Interviewer: The target is an Aspergillus protein kinase domain-containing protein: MDEEIWSFDCTGTVIKYDGKEYRIREQLTEVLDDRMGQRHVLALAENTKTAEPHMVKIRYELNPKYFDFDNPEEERKIAIDHFSCEVDAAERLGDAGYGPKYVAHWGQFQGLRWPFDGGAVFFLVMDTVPGEDVDEIRDELSDGQLDSIRAQLARILEFMRKNGYKLDEQHPSLLRYDKVADKLYLVDLTFIGFTDPNSETSILVEEDSTYVEAFNIWRYPYGESPQSPSLAEPFDLSEENICHGSPDGW

The starting nanobody, numbered sequentially along its chain: DVQLVESGGGLVQPGGSLRLSCAASGRTFNIRVMGWFRQAPGKEREFVVAIRFGGSGDDAVSLEGRFTISRDNAKNTVYLQINSLRPEDTAVYYCASEHVVFVDDNFPEYLFRYWGQGTLVTVSS

Modelled complex:
């Protein structure tokens, strides 16, 4: 019973907002955040009337009895604030041409068949972007394409830093690359964190930065596969990573 | 970083009307809901009305029909028109904002991230 709370396949679910309906077609990622008591999912969906494809980011509140929260109401406020900052980052990235375009976001309460009946669930609906998962195609790319990806990634990450955001974990599966257009997109903000661009500790992002290197944008030697995102540093959504009101003055 | 500033409170007679204003500044483009709460002396703070942004248009949700919310997008300001004022409407009125629309008609305080300082409305003979 408790193990089912930690894993949830949303495929086939219909979500509704503002007169539009979206059917979840494929769950791409699933990440448990035990510090906020949430499950994060990135999925592909389609509009049920038009068949228009979408990317959807979902956050499920999980039953707080499974987590060591000192103040559950305060944790909910932190979680809502963190979601709103992910939405802000997604909108900015989409407007800059660095990610899928924003479409809609909302919250609602979960029902009986959901991971936590009565808990909150948050939806961020976006368009899709062309291209393929960088983790899946990097062995097929030329040295020039890999160089181009690293250069574009540095620009995307510096754009995020200037807007007060960073990624706390890095993996090429967060990215899609359109080989025809030579265009990189950041599509997965599950690991979004915060930085103060005016702080001495917020370091400019360039192509040779450790943030770029951590994405492993290299071809593998024959017969070897890179580590998956699950082997990166643990996902950290501690209270110190709040989008607004950070103790370190954002 | 959103700052909310209420204005327009004061002393009014029963049956009168009053218009409250709430000006938002800072990172306002992420605001998806603005609402009004009130707290009468000795009572818990309660939801009054909100206006939702996005989708096909704005949508007001109210505790009762005497309260009308409207907005001026150019000024990043919402207004609360209170008509047919009653002594029980005496309260501190708070403006609040939420960056996430909840599709249910339940507006618990924890959904609202930013709050103004409040403005006092007194209805007395």
């Amino acid at each position: 019973m408790d193990e089912e709370i930690w894993s949830f396949d949303c495929t086939g679910t219909v979500i509704k907002y503002d007169g539009k309906e979206y059917r979840i077609r494929e769950q791409l990622t699933e990440v448990l955040d035990d510090r906020m008591g949430q499950r994060h999912v990135l999925a592909l969906a389609e509009n049920t009337k038009t068949a228009e494809p979408h990317m959807v980011k979902i956050r499920y509140e999980l039953n707080p009895k499974y987590f060591d929260f000192d103040n559950p109401e305060e944790e909910r406020k932190i979680a809502i604030d963190h979601f709103s900052c992910e939405v802000d980052a997604a909108e900015r990235l989409g407007d800059a041409g660095y990610g899928p375009k924003y479409v809609a976001h909302w919250g609602q309460f979960q029902g009986l068949r959901w991971p936590f009946d009565g808990g909150a669930v948050f939806f961020l609906v976006m368009d899709t972007v062309p291209g393929e998962d960088v983790d899946e195609i990097r062995d097929e790319l030329s040295d020039g394409q890999l160089d181009s990806i690293r250069a574009q990634l540095a620009r995307i990450l510096e754009f995020m830093r200037k807007n007060g955001y960073k990624l706390d974990e890095q993996h090429p599966s967060l990215l899609r690359y359109d080989k025809v257009a030579d265009k990189l997109y950041l599509v997965d903000l599950t690991f979004i964190g915060f930085t103060d661009p005016n702080s001495e500790t917020s370091i400019l992002v360039e192509e040779d930065s450790t943030y770029v290197e951590a994405f492993n944008i290299w071809r593998y030697p024959y017969g070897e596969s890179p580590q998956s995102p699950s082997l990166a540093e643990p996902f950290d959504l501690s209270e110190e990573n709040i989008c607004h009101g950070s103790p370190d003055g954002w | 970083d959103v700052q909310l500033v209420e204005s327009g409170g004061g002393l009014v007679q029963p049956g009168g009307s009053l218009r409250l204003s709430c000006a938002a500044s800072g990172r306002t483009f992420n605001i998806r809901v603005m609402g009004w709460f009130r707290q009468a002396p000795g009572k818990e703070r309660e939801f009054v009305v909100a206006i939702r942004f996005g989708g096909s248009g704005d949508d007001a949700v109210s505790l009762e029909g005497r309260f009308t919310i409207s907005r001026d997008n150019a000024k990043n300001t919402v207004y609360l028109q209170i008509n047919s004022l009653r002594p029980e409407d005496t309260a501190v009125y708070y403006c609040a904002s939420e960056h996430v629309v909840f599709v249910d008609d339940n507006f618990p305080e924890y959904l609202f991230r930013y709050w103004g300082q409040g403005t006092l409305v007194t209805v007395s003979s």

Designer: Every structure and outcome here is computed; nothing comes from measurement.

Interviewer: I only have budget for mutants that improve binding. Does Phe102Asn with Tyr110Met and Tyr114Leu, all in CDR3, qualify?

Designer: It doesn't; predicted binding falls sharply. Phe102 lay against the target's Gly107, Gln108, Phe109, Ala120 and Phe122, Tyr110 against its Arg76 and Ile80, and Tyr114 grazed its Asp81. The mutant cannot be placed reliably. Losing three rings probably costs too much buried surface.

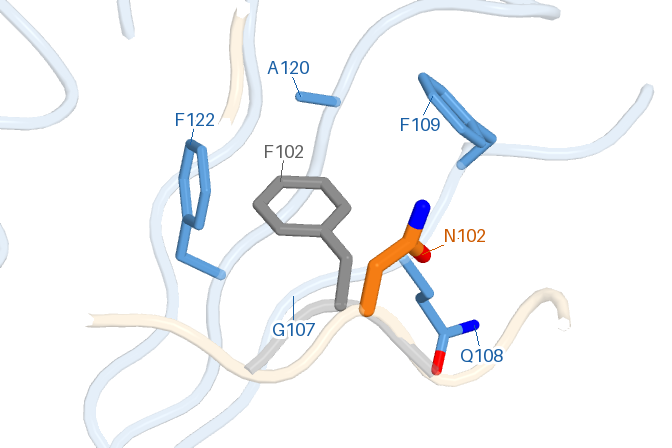
Phe102Asn beside target Gly107, Phe109 and Phe122, with the old side chain gray, the new one orange and the target's residues blue. The close-ups each come from a single predicted structure, whose polar contacts are dashed; only those that persist from model to model count as bonds in the text.

Interviewer: Is Tyr110Asp with Arg113Phe a poorer binder than the starting design?

Designer: Yes, it is predicted to be poorer. Phe113 rests on the target's Lys77 and Asp81, where arginine only brushed Asp81. But Asp110 gives up tyrosine's packing and scarcely reaches target Arg76 and Lys77. Their opposite charge seems no substitute for a ring.

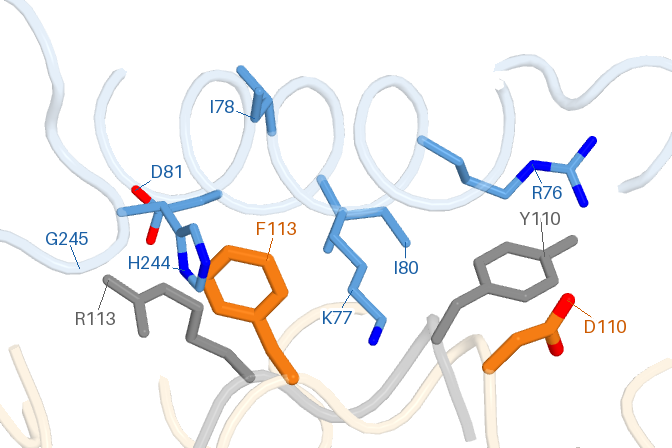
Tyr110Asp and Arg113Phe near target Arg76, Lys77, Ile80 and Asp81.

Interviewer: Does Asp104Met, in CDR3, weaken or strengthen binding?

Designer: Neither; the prediction is steady. Methionine keeps aspartate's contact with target Phe109 but loses the hydrogen bond to its backbone. Elsewhere, the binder gains polar contacts through Arg27 and Arg32 and sheds some CDR3 packing, changes that may cancel.

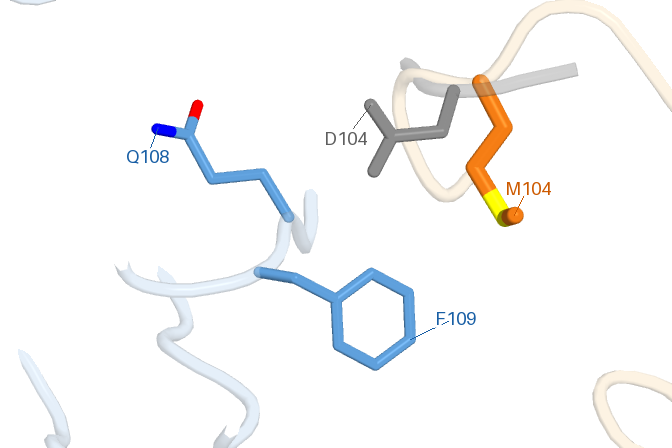
Asp104Met beside target Gln108 and Phe109.

Interviewer: Could Gly54Glu, in CDR2, boost affinity?

Designer: No, predicted binding stays level. Glycine had no consistent contact, and glutamate only skims the target's Tyr17, apparently too lightly to matter.

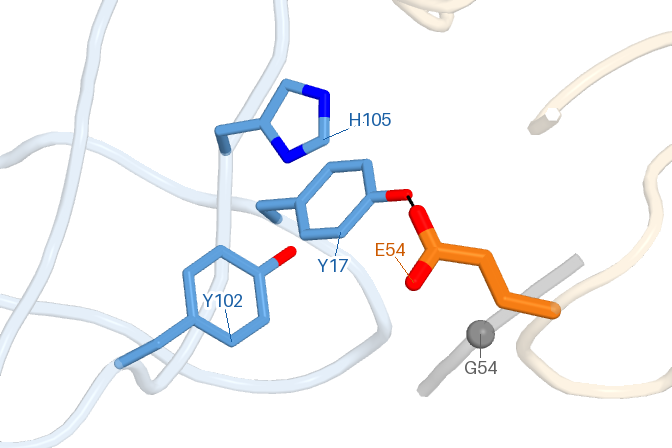
Gly54Glu near target Tyr17, Tyr102 and His105.

Interviewer: Would Tyr110His with Tyr114Glu be worth keeping?

Designer: No, predicted binding declines steeply. No dependable pose emerges, so the new contacts are unknown. Histidine offers target Ile80 less nonpolar surface, and glutamate might repel target Asp81, but either explanation is inference.

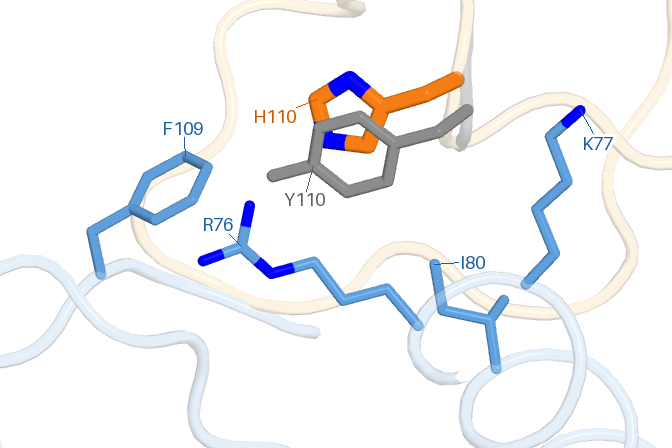
Tyr110His, laid onto the earlier pose, near target Arg76, Ile80 and Phe109.

Interviewer: Does Val100Ile with Arg113Lys, both in CDR3, earn a place in my budget?

Designer: It does; predicted binding goes up, and this becomes the working design. Ile100 keeps valine's contacts with target Phe83, Trp106 and Phe122, though not His105, and Lys113 settles against target Asp81. The pose shifts, costing the binder's Ser56 a backbone hydrogen bond. Isoleucine may fill the aromatic patch better, but neither replacement can be credited alone.

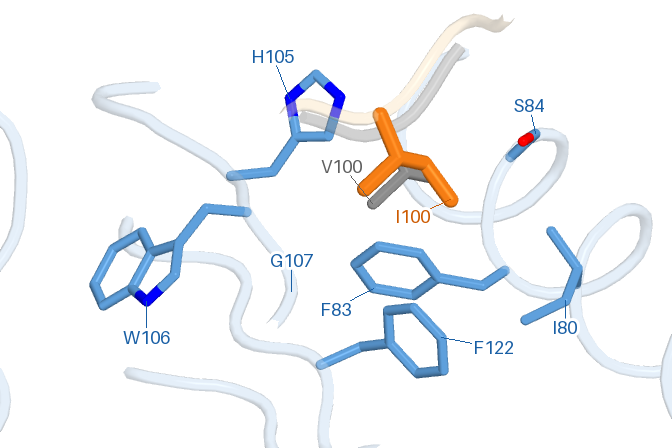
Val100Ile among target Phe83, His105, Trp106 and Phe122.

Interviewer: Is Gly54Leu a poorer binder than that working design?

Designer: No, it is predicted to be far better, and it is carried forward. Where glycine offered nothing, leucine lies against the target's Tyr17 and Asp18. The pose moves again: the binder's Leu111 leaves target Ile80, while the backbones of its Gly55 and Ser56 hydrogen-bond to Asp18. Since glutamate made no difference earlier, nonpolar bulk is probably what seats this loop.

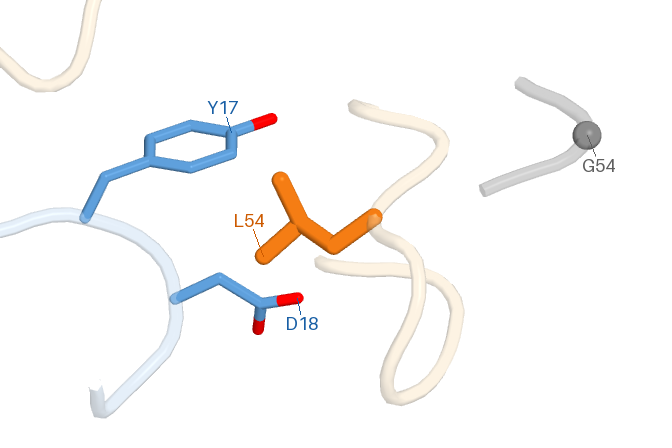
Gly54Leu beside target Tyr17 and Asp18, with the old binder laid onto the new pose.

Interviewer: Does Tyr110Trp weaken or strengthen binding?

Designer: Neither, by the prediction. Tryptophan retains target Arg76 and Ile80 and swaps Lys77 for Phe109, seemingly an even trade. Tyrosine stays.

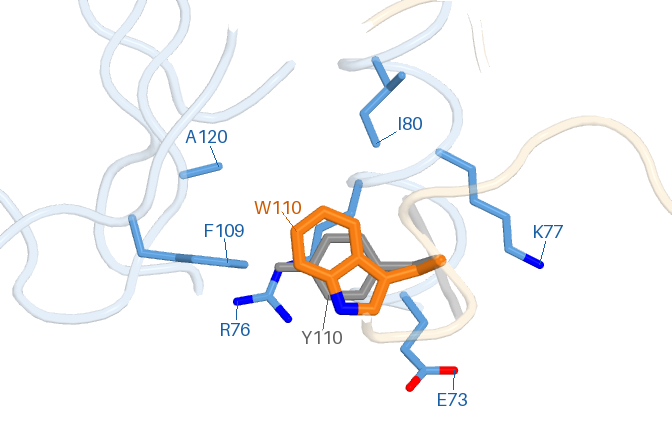
Tyr110Trp among target Arg76, Lys77, Ile80 and Phe109.

Interviewer: Could Asn30His, in CDR1, together with Phe102Ser boost affinity?

Designer: No, it is expected to reduce it greatly. His30 packs and hydrogen-bonds with target Asp88, which asparagine hardly reached. Ser102, however, abandons phenylalanine's broad contact and merely grazes target Gly107. Uncovering that largely nonpolar patch is the likelier cause.

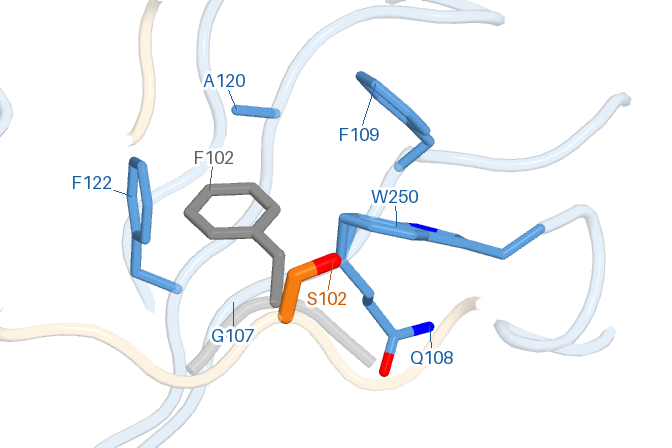
Phe102Ser near target Gly107, Phe109, Ala120 and Phe122.

Interviewer: If Ser56Gly were adopted in CDR2, would it be worth keeping?

Designer: Not especially; predicted binding barely changes. Serine's side-chain hydrogen bond to target Asp18 disappears while the backbone one survives, suggesting the hydroxyl is dispensable.

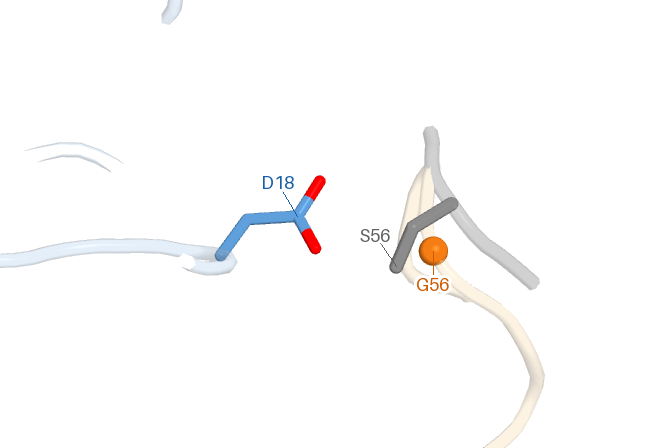
Ser56Gly beside target Asp18.

Interviewer: Does Asp104Gly qualify for the budget?

Designer: It doesn't; computed binding is flat. Aspartate touched target Gln108 and Phe109 and hydrogen-bonded to the latter's backbone, and glycine keeps none of that. As with methionine, the bond appears optional, perhaps because water serves these polar groups equally well.

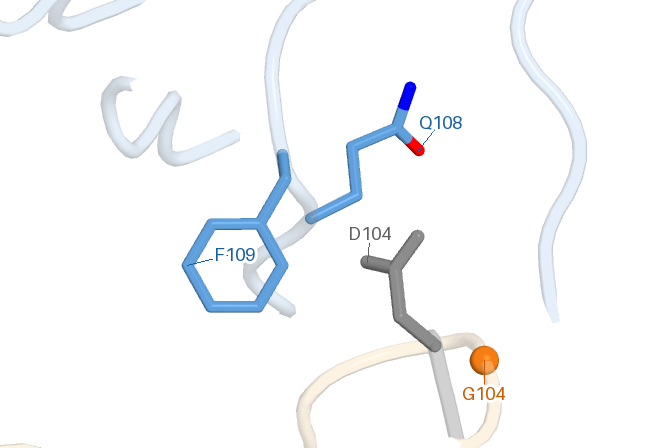
Asp104Gly beside target Gln108 and Phe109.

Interviewer: Is the mutant with Val101Ala, Asp104Leu and Tyr110Phe a poorer binder?

Designer: Yes, much poorer in the prediction. Ala101 preserves valine's contact with target Tyr17 and its backbone bond to Gly107. Leu104 loses the hydrogen bond to target Phe109, and Phe110 holds target Ile80 but releases Arg76 and Lys77. Other CDR3 packing loosens too, and new salt bridges from the binder's Arg27 don't compensate. Position 104 has been tolerant, so the missing hydroxyl at 110 is a suspect, though unproven.

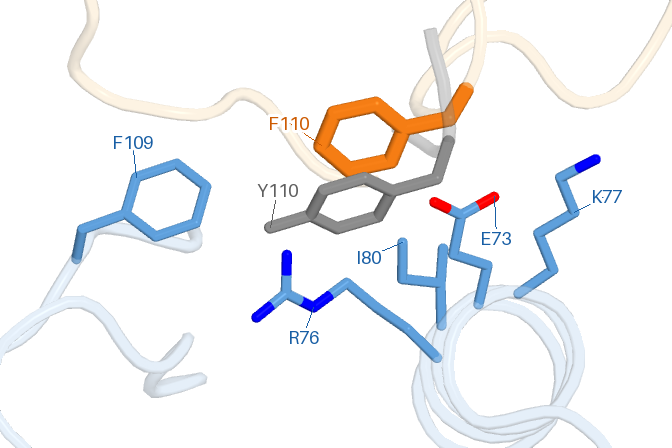
Tyr110Phe near target Arg76, Lys77 and Ile80.

Interviewer: Do Val101Gly, Phe102Trp and Tyr110Trp together weaken or strengthen binding?

Designer: They are predicted to strengthen it, and all three enter the working design. Gly101 loses target Tyr17 but keeps the backbone bond to Gly107. Trp102 covers target Gly107, Gln108 and Phe109, leaving Ala120 and Phe122, while Trp110 holds Arg76 and Ile80, drops Lys77 and reaches Phe109 and Ala120. Tyr110Trp alone was neutral, so the gain seems to need at least one companion. Perhaps glycine lets the loop accommodate two larger rings.

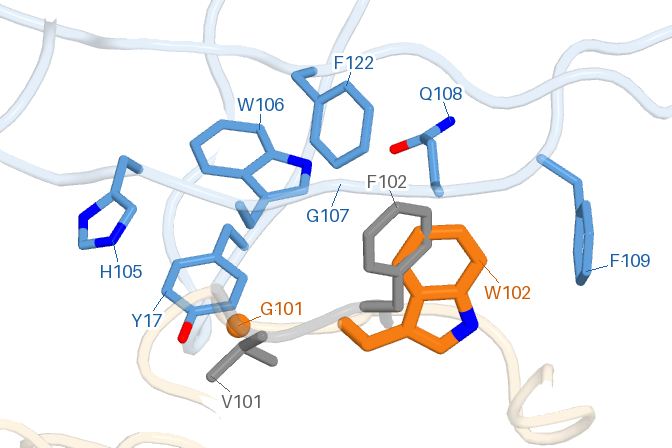
Val101Gly and Phe102Trp near target Tyr17, Gly107, Gln108 and Phe109.

Interviewer: Could Arg27Tyr, in CDR1, with Trp102Tyr and Val103Asp boost affinity?

Designer: No, modelled binding drops a long way. Tyr27 hydrogen-bonds to target Asp88, where arginine had no stable partner, and the binder's Tyr102 regains target Ala120 and Phe122. Asp103 keeps the backbone bond to target Gly107 but loses valine's packing against Tyr17 and Trp106. Putting a charge beside those rings is plausibly the main cost.

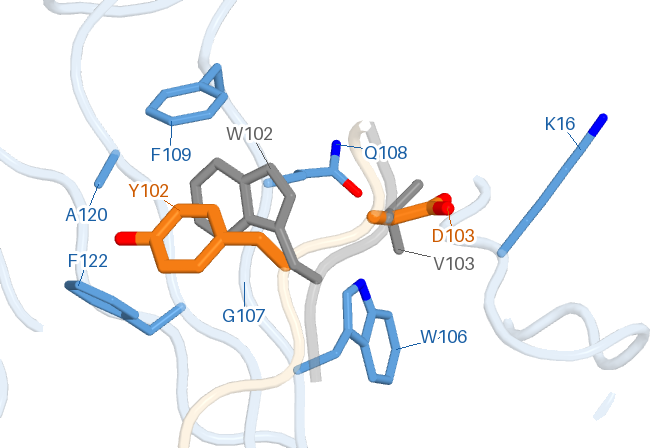
Trp102Tyr and Val103Asp near target Trp106, Gly107, Phe109 and Phe122.

Interviewer: Would Ile100Val with Trp110Tyr be worth keeping?

Designer: No, predicted binding declines. Val100 gains a backbone bond to target Gly107 but loses His105 and Trp106, and Tyr110 no longer reaches target Phe109 or Ala120. Although the binder's Trp102 picks up Ala120 and Phe122, the larger pair seems to fill this surface better.

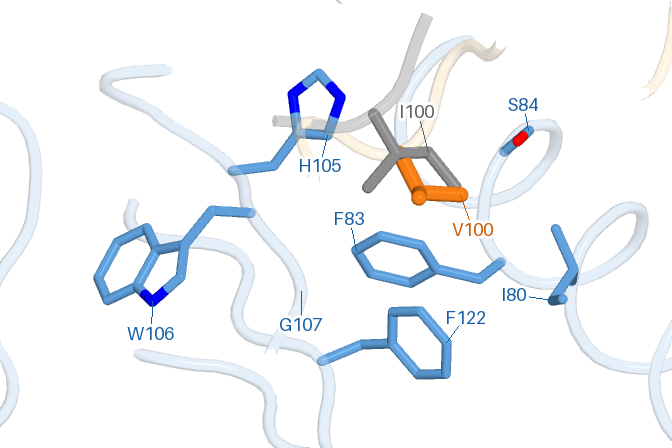
Ile100Val among target Phe83, His105, Trp106 and Phe122.

Interviewer: Does Ser56His with Asn106Val, in CDR3, merit the budget?

Designer: It doesn't; predicted binding is flat. His56 rests against target Asp18 in place of serine's hydrogen bonds, and Val106 touches target Phe109 as asparagine did. Both positions appear permissive.

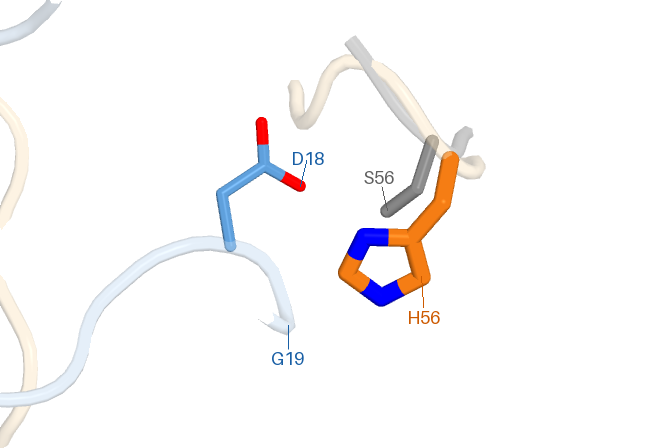
Ser56His beside target Asp18 and Gly19.

Interviewer: Which design comes out best overall?

Designer: The one carrying Gly54Leu, Val100Ile, Val101Gly, Phe102Trp, Tyr110Trp and Arg113Lys. It is predicted to bind far better than the start, with a confidently modelled interface.

Its sequence is: DVQLVESGGGLVQPGGSLRLSCAASGRTFNIRVMGWFRQAPGKEREFVVAIRFLGSGDDAVSLEGRFTISRDNAKNTVYLQINSLRPEDTAVYYCASEHIGWVDDNFPEWLFKYWGQGTLVTVSS

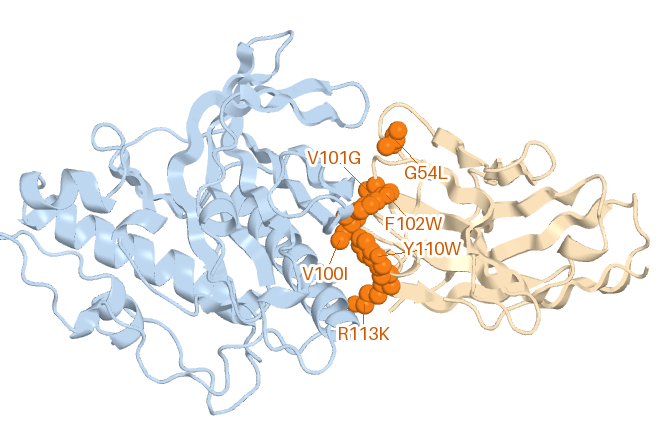
The whole final complex, with the target pale blue, the binder pale orange and the side chains that differ from the start as orange spheres.

Interviewer: What does this target want from a binder?

Designer: The predictions favor a CDR3 whose backbone pairs with the target's Gly107 through binder positions 101 and 103, flanked by nonpolar side chains. That means isoleucine at 100 against target Phe83, Trp106 and Phe122, valine at 103 against Tyr17 and Trp106, and large rings at 102 and 110 spanning from Phe109 to Arg76 and Ile80. Two tryptophans with glycine at 101 fare best. In CDR2, leucine at 54 against target Tyr17 and Asp18 gives the clearest single gain.

Binder positions 56, 104 and 106 look flexible in what they accept. The predictions argue against small polar residues at 102, charge at 103, and anything but tyrosine or tryptophan at 110, although those losses all come from combined replacements. Extra CDR1 contacts with target Asp88 never rescue a mutant that gives up this CDR3 packing.